The target is a fibrillar collagen NC1 domain-containing protein from Osteoglossocephalai.

Target sequence: MYYIDPNQGSPVDAFLVSCDFTSGGRTCLPPLQPQVPMRPWLKYSEADTFNWISTMEEGFQFEYPESNVVQMKFLRLHSKIAAQNITYTCQFETRQGSRQREIKFLSNTRQQSYLATFHDCLSNEPLGSGPQESVFNFETEDLNLLPIRDLGLFGTSNLTERFTFTVGPVCFS

Starting minibinder: SSNKLLVLIAIRALRDKDGETYYRYTVIVRLNGRVAVSSGEAPTAEEASRAAARARRELRAELRQ

Predicted starting complex, target first:
Amino acid sequence: MYYIDPNQGSPVDAFLVSCDFTSGGRTCLPPLQPQVPMRPWLKYSEADTFNWISTMEEGFQFEYPESNVVQMKFLRLHSKIAAQNITYTCQFETRQGSRQREIKFLSNTRQQSYLATFHDCLSNEPLGSGPQESVFNFETEDLNLLPIRDLGLFGTSNLTERFTFTVGPVCFS
Amino acid sequence: SSNKLLVLIAIRALRDKDGETYYRYTVIVRLNGRVAVSSGEAPTAEEASRAAARARRELRAELRQ
């Protein structure tokens, strides 16, 4: 890991930086834990409202190393674009019909969220088939909007389906 | 009051009735307080990604006017 001094003259402000030089100078900062656990997240959720994954029992926090807060401030001053991927994956469960589910992505400022939809898993595979995925790619010139800080899942009754999310690094370029 | 570009691209792998995999993409662009959406389908992830990238460019151009 490499440290970047933010040019304020203090060594204690040095940061850990993960760089992707093959992508034209893009700098990527991974979350502390990129993998949300595979669980039936909606089984115990409150119906008919959005349930934030961070506030659920044994909830998941979209945290970045504390040094990354200062690194992100530096990168936002010197970059034009921020980008991040979030990948939804689920295990198959025998169900009839595909259903669209609603999800909210909480912005880095925590002052707004972005509503999107995904289809939950539909068992239409032979036994032993791989999981289904949905990839959400965010790209913005408003660099304060990333990284995503939380996921809000719309609750409904009788959802025992297991699924997860992979939180990709936030990249500045 | 954001005038700056925000793009969300969602790509999903789906199965048809014959068990064949196909991909659906959705592109959402917000710029200058306006939002535009485009979606489509493709037989491979690579083709879906390219179609989404093309749609992103077209929607951005429409909203920059």
């Amino acid at each position: 890991m490499y440290y970047i001094d933010p040019n304020q003259g203090s060594p204690v402000d040095a940061f850990l930086v993960s760089c992707d030089f093959t992508s034209g100078g893009r700098t990527c900062l991974p979350p502390l834990q990129p993998q949300v656990p595979m669980r039936p997240w909606l089984k115990y959720s409150e119906a008919d409202t959005f349930n934030w994954i961070s506030t659920m029992e044994e909830g998941f926090q979209f945290e970045y190393p504390e040094s990354n807060v200062v690194q992100m401030k530096f990168l936002r001053l010197h970059s034009k674009i921020a980008a991040q991927n979030i990948t939804y994956t689920c295990q198959f469960e025998t169900r009839q019909g595909s259903r669209q589910r609603e999800i909210k992505f909480l912005s880095n400022t925590r002052q707004q969220s972005y509503l999107a939809t995904f289809h939950d898993c539909l068992s239409n595979e032979p036994l032993g088939s791989g999981p289904q995925e949905s990839v959400f790619n965010f790209e913005t010139e408003d660099l304060n909007l990333l990284p995503i800080r939380d996921l809000g899942l719309f609750g409904t009754s009788n959802l025992t389906e297991r699924f997860t999310f992979t939180v990709g690094p936030v990249c500045f370029s | 009051s954001s005038n700056k570009l925000l793009v969300l691209i969602a790509i999903r792998a789906l199965r048809d009735k014959d068990g064949e995999t196909y991909y659906r993409y959705t592109v959402i662009v917000r710029l200058n307080g306006r939002v535009a959406v485009s979606s489509g389908e493709a037989p491979t992830a690579e083709e879906a990604s390219r179609a989404a990238a093309r749609a992103r460019r077209e929607l951005r151009a429409e909203l920059r006017q």

All structures and binding effects here are computed, so however plausible they look, none has been measured.

## Mutant 1: L5R

Swap in L5R and the binder is predicted to end up far weaker than the baseline, which for now is the starting design. Binder Leu5 sits in a loop just before the first strand, hydrogen bonding through its backbone to target Thr140 and Glu141 and resting against the latter. Arginine might seem a natural partner for glutamate, but the mutant has no reliable modelled placement, so the cause is unclear.

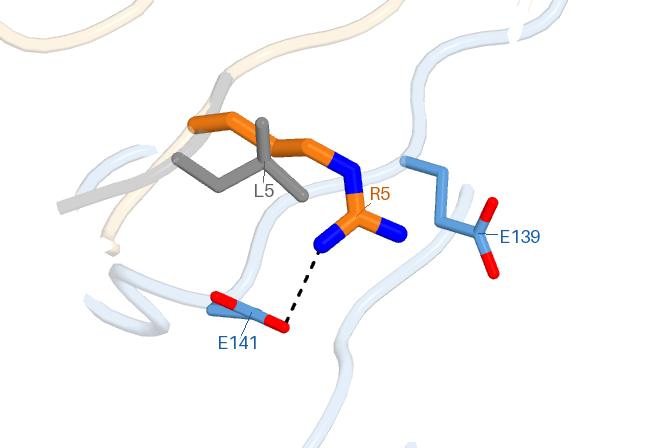
L5R near target Glu139 and Glu141, with the old side chain gray, the new one orange and target residues blue. Only one of the repeated predictions is pictured each time, with dashes for its possible hydrogen bonds; the discussion ignores those that don't recur across predictions.

## Mutant 2: L6M

For L6M, the predicted effect on binding is unfavorable. Leu6, on the binder's first strand, lies against target Tyr114 and Thr140. Methionine keeps those neighbors and also reaches target Phe138, Leu145 and Leu146. The wider reach doesn't explain the loss, though a more flexible side chain may cost more to hold in place.

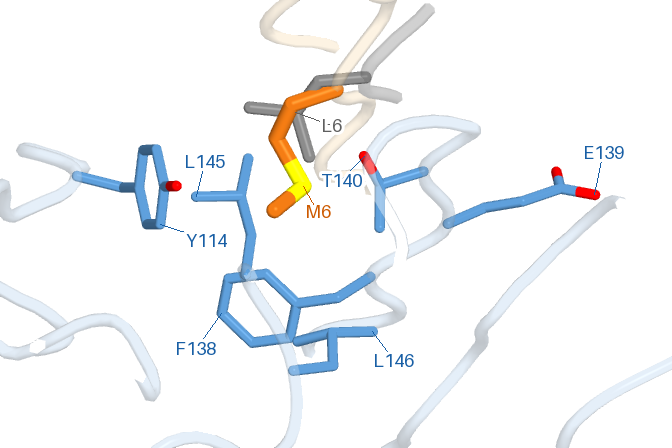
L6M with target Tyr114, Phe138, Thr140, Leu145 and Leu146.

## Mutant 3: A13P

With A13P, the binder is expected to bind the target far more avidly. Ala13, further along the first strand, makes a backbone hydrogen bond with target Glu133. Proline, which has no amide hydrogen, loses that bond and leans against Glu133 instead. The contacts hardly account for the gain, but the ring may fix the backbone in a useful shape. A13P joins the baseline.

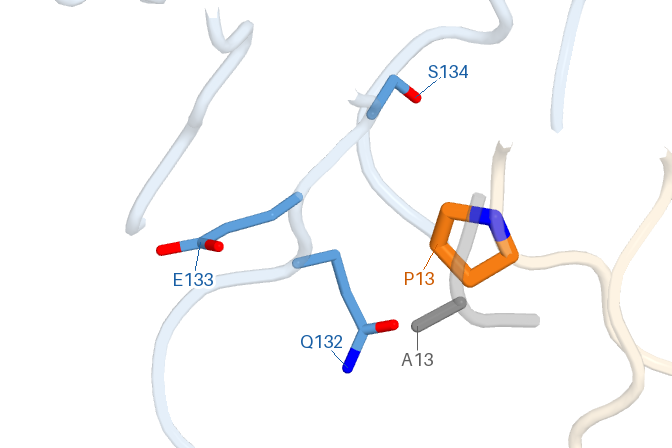
A13P beside target Gln132, Glu133 and Ser134.

## Mutant 4: L8A

If L8A is introduced, predicted binding weakens sharply. Leu8, in the binder's first strand, nestles against target Phe136 and Phe138, and with alanine there is no trustworthy docked structure. A methyl group is probably too small to cover this aromatic patch.

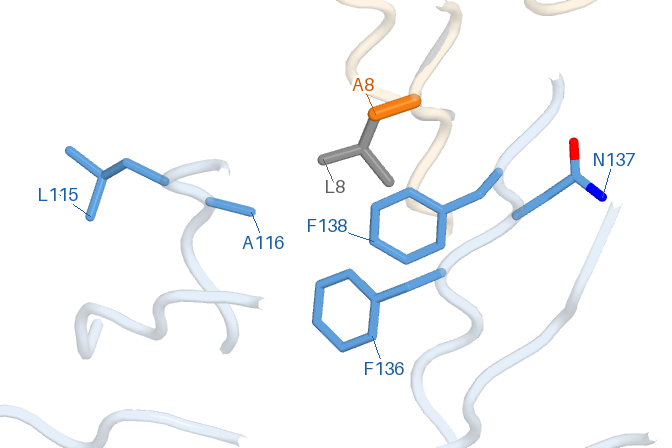
L8A laid onto the earlier design's pose, near target Ala116, Phe136 and Phe138.

## Mutant 5: S1K/L8F

Introduced into the baseline, S1K/L8F produces a loss in predicted binding. The binder's N-terminal Ser1 has a backbone hydrogen bond to target Asp142; Lys1 makes no lasting contact, though binder Ser2 now bonds to that aspartate. Phe8 retains target Phe136 and Phe138 and adds Phe105 and Ala116. The ring evidently finds room in the model, and either substitution could be responsible for the loss.

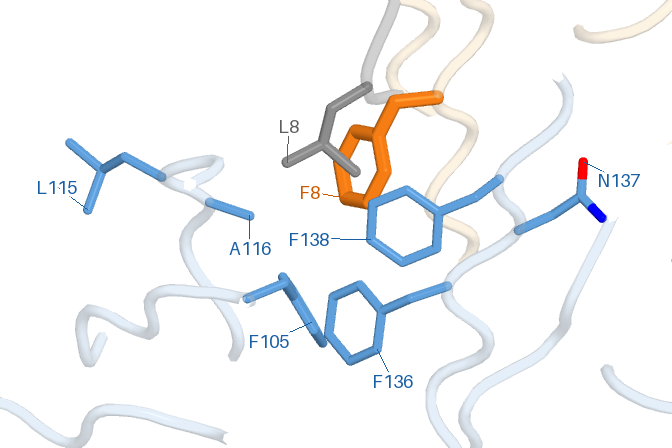
L8F among target Phe105, Ala116, Phe136 and Phe138.

## Mutant 6: L8S

The L8S mutant's computed binding falls far below the baseline's. Binder Leu8's contact with target Phe136 and Phe138 gives way to a complex too uncertain to interpret. Serine is both small and polar, so this agrees with the alanine result: the patch seems to need hydrophobic bulk.

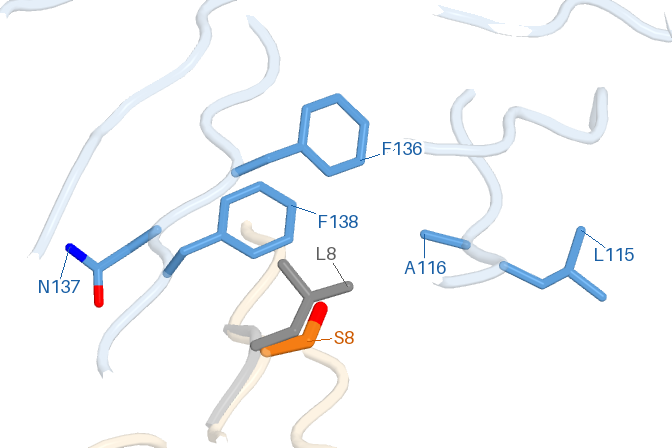
L8S laid onto the earlier design's pose, near target Ala116, Phe136 and Phe138.

## Mutant 7: R56K

Swap in R56K and you get a stronger predicted binder. Position 56 is on the binder's helix, and both arginine and lysine form a salt bridge there with target Glu139. Meanwhile, binder Arg60 loses its bridge to target Glu141. Lysine may suit the local geometry better, but the contacts offer no clear reason. R56K is carried forward alongside A13P.

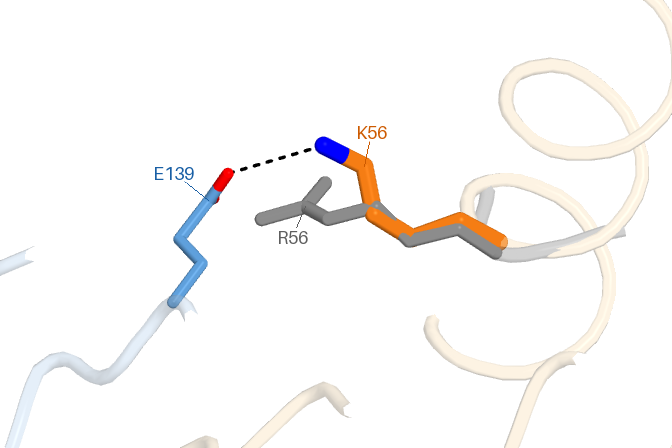
R56K next to target Glu139.

## Mutant 8: I11V

I11V has essentially no predicted effect on binding. Binder Ile11 pairs with target Val135 through the backbone, and valine does the same, while binder Arg12 picks up target Phe118. Both side chains are beta-branched and comfortable in strands, which probably makes them interchangeable here. The baseline keeps isoleucine.

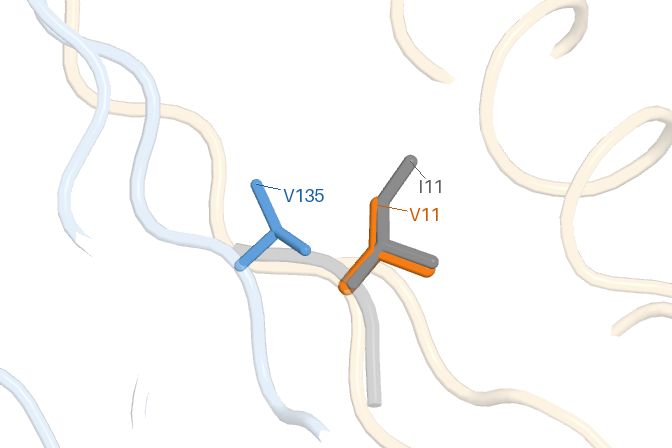
I11V opposite target Val135.

## Mutant 9: A10I

With A10I, the model suggests the binder holds the target much as before. Position 10 of the first strand touches target Phe136 as either alanine or isoleucine. Elsewhere, binder Arg64 gains a salt bridge to target Glu141, while binder Leu14 and Arg30 let go of target His119 and Gln112, respectively. The extra bulk appears tolerated without being rewarded, and the baseline is unchanged.

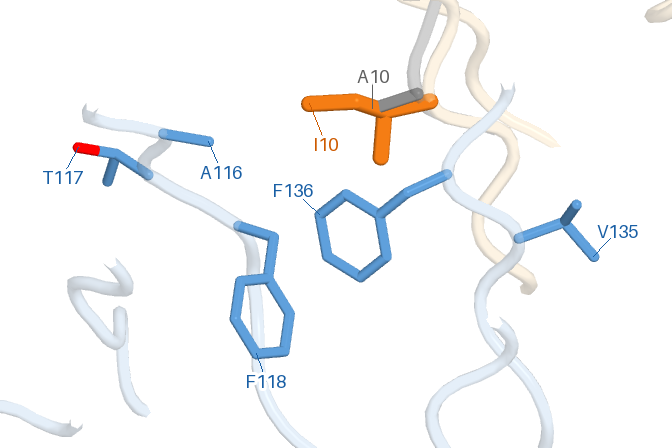
A10I near target Ala116, Phe118 and Phe136.

## Mutant 10: L5P

If L5P goes in, binding is expected to weaken drastically, and the model cannot settle on a bound arrangement. Proline cannot donate a backbone hydrogen bond, which could disrupt binder Leu5's links to target Thr140 and Glu141. Arginine can donate one and also fares badly, however, so the leucine side chain itself may matter.

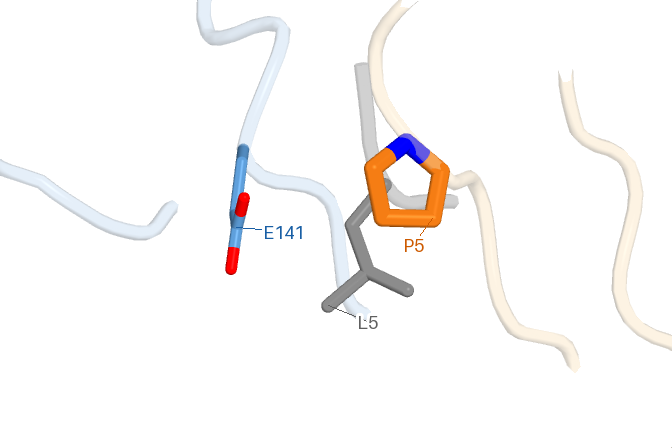
L5P beside target Glu141.

## Mutant 11: S49A

Introduced into the baseline, S49A produces no net change in predicted binding. This position on the binder's helix has no persistent target contact with either residue, which probably explains the indifference. Binder Arg64 gains a bridge to target Glu141 and binder Arg12 slips off target Ser134. The substitution is not kept.

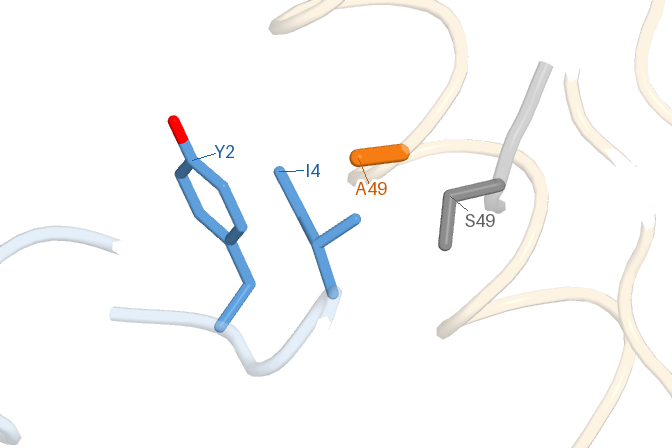
S49A with target Tyr2 and Ile4.

## Mutant 12: I11V/R15K

The I11V/R15K mutant's predicted binding parallels the baseline's. Binder Val11 again preserves the backbone bond to target Val135. Arg15, on the same strand, only grazes target Leu122, Ser129 and Gln132, whereas lysine settles against Leu122 and forms a salt bridge with Glu125. Binder Pro13 also reaches target Gln132. These additions bring no overall benefit, perhaps because exposed charges are already well solvated, and neither substitution is kept.

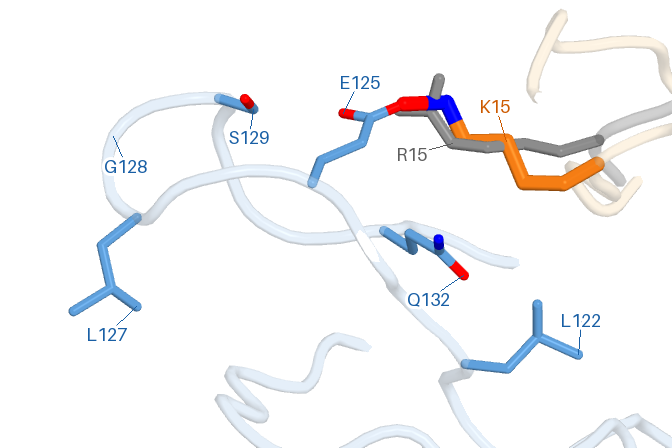
R15K near target Leu122, Glu125, Ser129 and Gln132.

## Mutant 13: L8E/K56R

Swap in L8E/K56R and the modelled binder ends up much weaker, docking in a different pose. Binder Glu8 touches target Phe136 but no longer Phe138. Binder Arg56 keeps the salt bridge to target Glu139 and adds a hydrogen bond to Asn137. Undoing R56K probably costs something, and a carboxylate is a poor match for an aromatic patch, but this pair doesn't separate the effects.

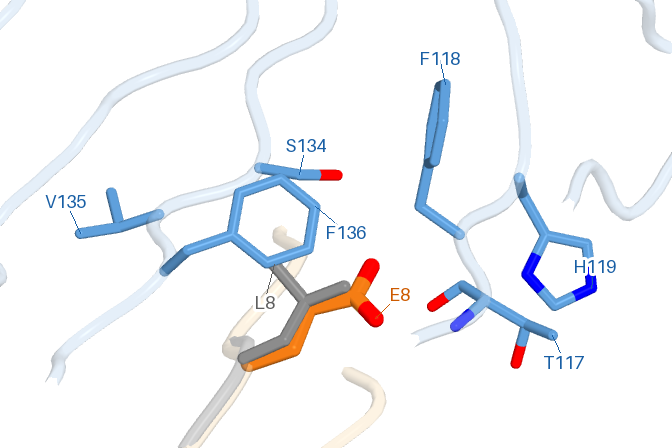
L8E near target Phe118, His119 and Phe136, with the old binder laid onto the new pose.

## Mutant 14: R64A

R64A comes out neutral for predicted binding. Arg64, near the end of the binder's helix, only brushes target Glu141, and alanine makes no regular contact. Binder Arg60 regains its salt bridge to Glu141, possibly compensating, and binder Arg12 meets target Phe118. Arg64 seems dispensable but stays in the baseline.

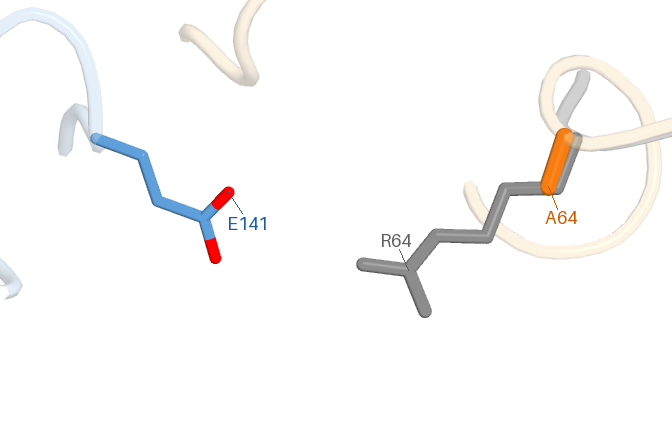
R64A near target Glu141.

## Mutant 15: K4N/I9A

With K4N/I9A, the binder is predicted to bind far less avidly. Lys4, in the binder's opening loop, lies along target Glu141 and Asp142, while binder Ile9 pairs with the backbone of target Asn137. The mutant yields no dependable complex. Removing a positive charge beside acidic residues could hurt, as could losing a good strand former, and neither is tested alone.

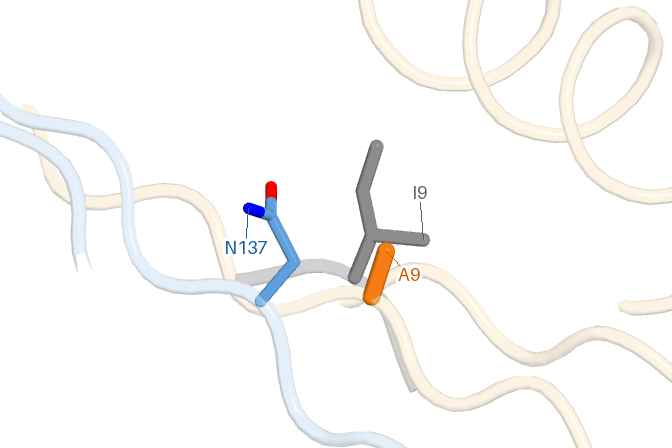
I9A opposite target Asn137.

## Mutant 16: R30Y

If R30Y is introduced, computed binding weakens. Arg30, on the binder's second strand, hydrogen bonds to target Gln112. Tyrosine instead rests against target Tyr114 and bonds to the backbone of Leu115. Binder Leu6, Ile28 and Arg60 gain contacts too, but binder Ser1 loses target Asp142, and binder Lys4 loses both Glu141 and Asp142. Releasing that loop may outweigh the gains.

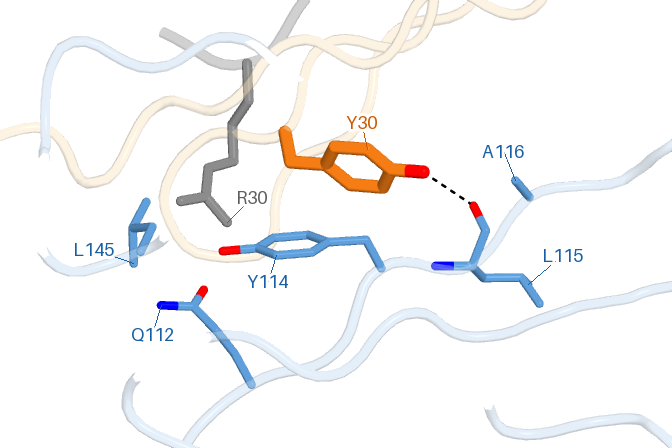
R30Y with target Gln112, Tyr114 and Leu115.

## Mutant 17: K4R/V7I

Introduced into the baseline, K4R/V7I produces a large predicted loss of binding. Binder Lys4 normally flanks target Glu141 and Asp142, and binder Val7 pairs with the backbone of target Glu139. Although the charge and beta-branching are preserved, no credible bound structure emerges. This stretch may be sensitive to shape, but the blame cannot be assigned.

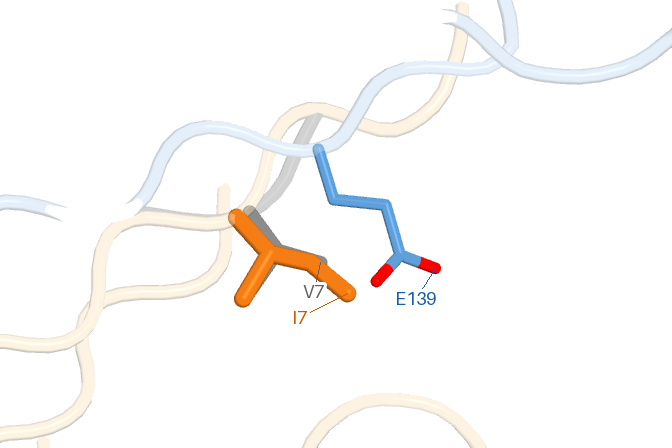
V7I opposite target Glu139.

## Mutant 18: V7L/I11F

The V7L/I11F mutant is predicted to underperform the baseline by a wide margin. Both binder positions keep their backbone bonds, to target Glu139 and Val135 respectively. Leu7 now also presses against Glu139, and Phe11 reaches target Phe15. The pose shifts, and despite new contacts elsewhere, binder Ser1 leaves target Asp142 and binder Arg12 leaves target His119 and Ser134. Either larger side chain might be nudging the binder out of position.

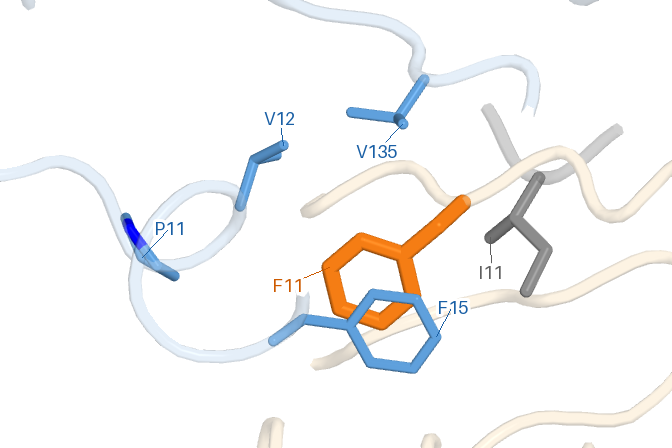
I11F with target Pro11, Val12, Phe15 and Val135.

## Mutant 19: A10I/R12A

Swap in A10I/R12A and the binder ends up stronger in the prediction. Binder Ile10 touches target Phe136, as alanine did. Arg12, on the same strand, hydrogen bonds to target His119 and lies against it and Ser134, whereas Ala12 only skims that area. Binder Arg64 gains a bridge to target Glu141, but it also does so with A10I alone, which is neutral. That points to R12A, at least in combination with Ile10. Perhaps confining a long, charged side chain costs more than its contacts repay. Both substitutions are kept.

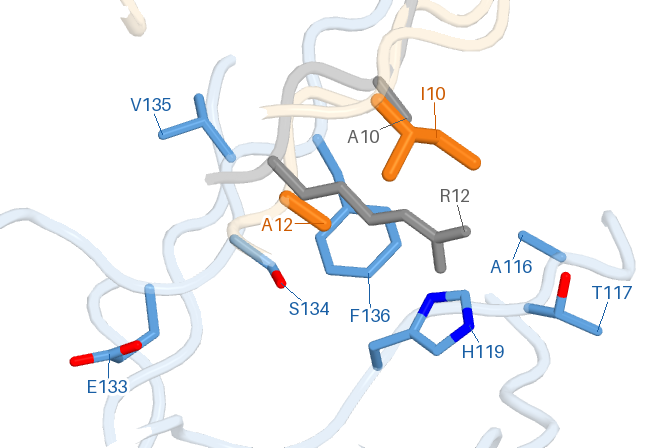
A10I/R12A near target His119, Glu133, Ser134 and Phe136.

## The resulting design

The best design is A10I/R12A/A13P/R56K, with a confidently modelled interface and far better predicted binding than the start.

Final sequence: SSNKLLVLIIIAPLRDKDGETYYRYTVIVRLNGRVAVSSGEAPTAEEASRAAARAKRELRAELRQ

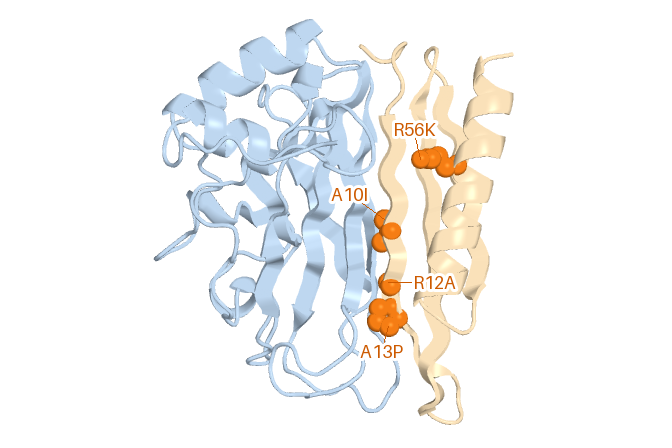
The final complex, with the target pale blue, the binder pale orange and the side chains that differ from the start as orange spheres.

## What this target wants

The predictions favor a binder that pairs its backbone with target Val135, Asn137, Glu139 and Glu141, using binder positions 11, 9, 7 and 5. Leucine is preferred at 5, and valine or isoleucine works at 11. Val7, Ile9 and Lys4 are safest left alone, although they are only changed in pairs of substitutions.

Hydrophobic contact comes from binder Leu6 against target Tyr114 and Thr140, Leu8 against Phe136 and Phe138, and alanine or isoleucine at 10 against Phe136. The models also favor proline at 13 beside target Glu133, alanine at 12 when paired with Ile10, and lysine at 56 facing target Glu139. Binder positions 15, 49 and 64 tolerate the changes tried.

On these predictions, avoid small or polar residues at 8, arginine or proline at 5, methionine at 6, tyrosine at 30, and enlarging 7 and 11 together. Extra contacts alone are a poor guide, especially when they come with a shifted pose or loosen the opening loop's hold on target Glu141 and Asp142.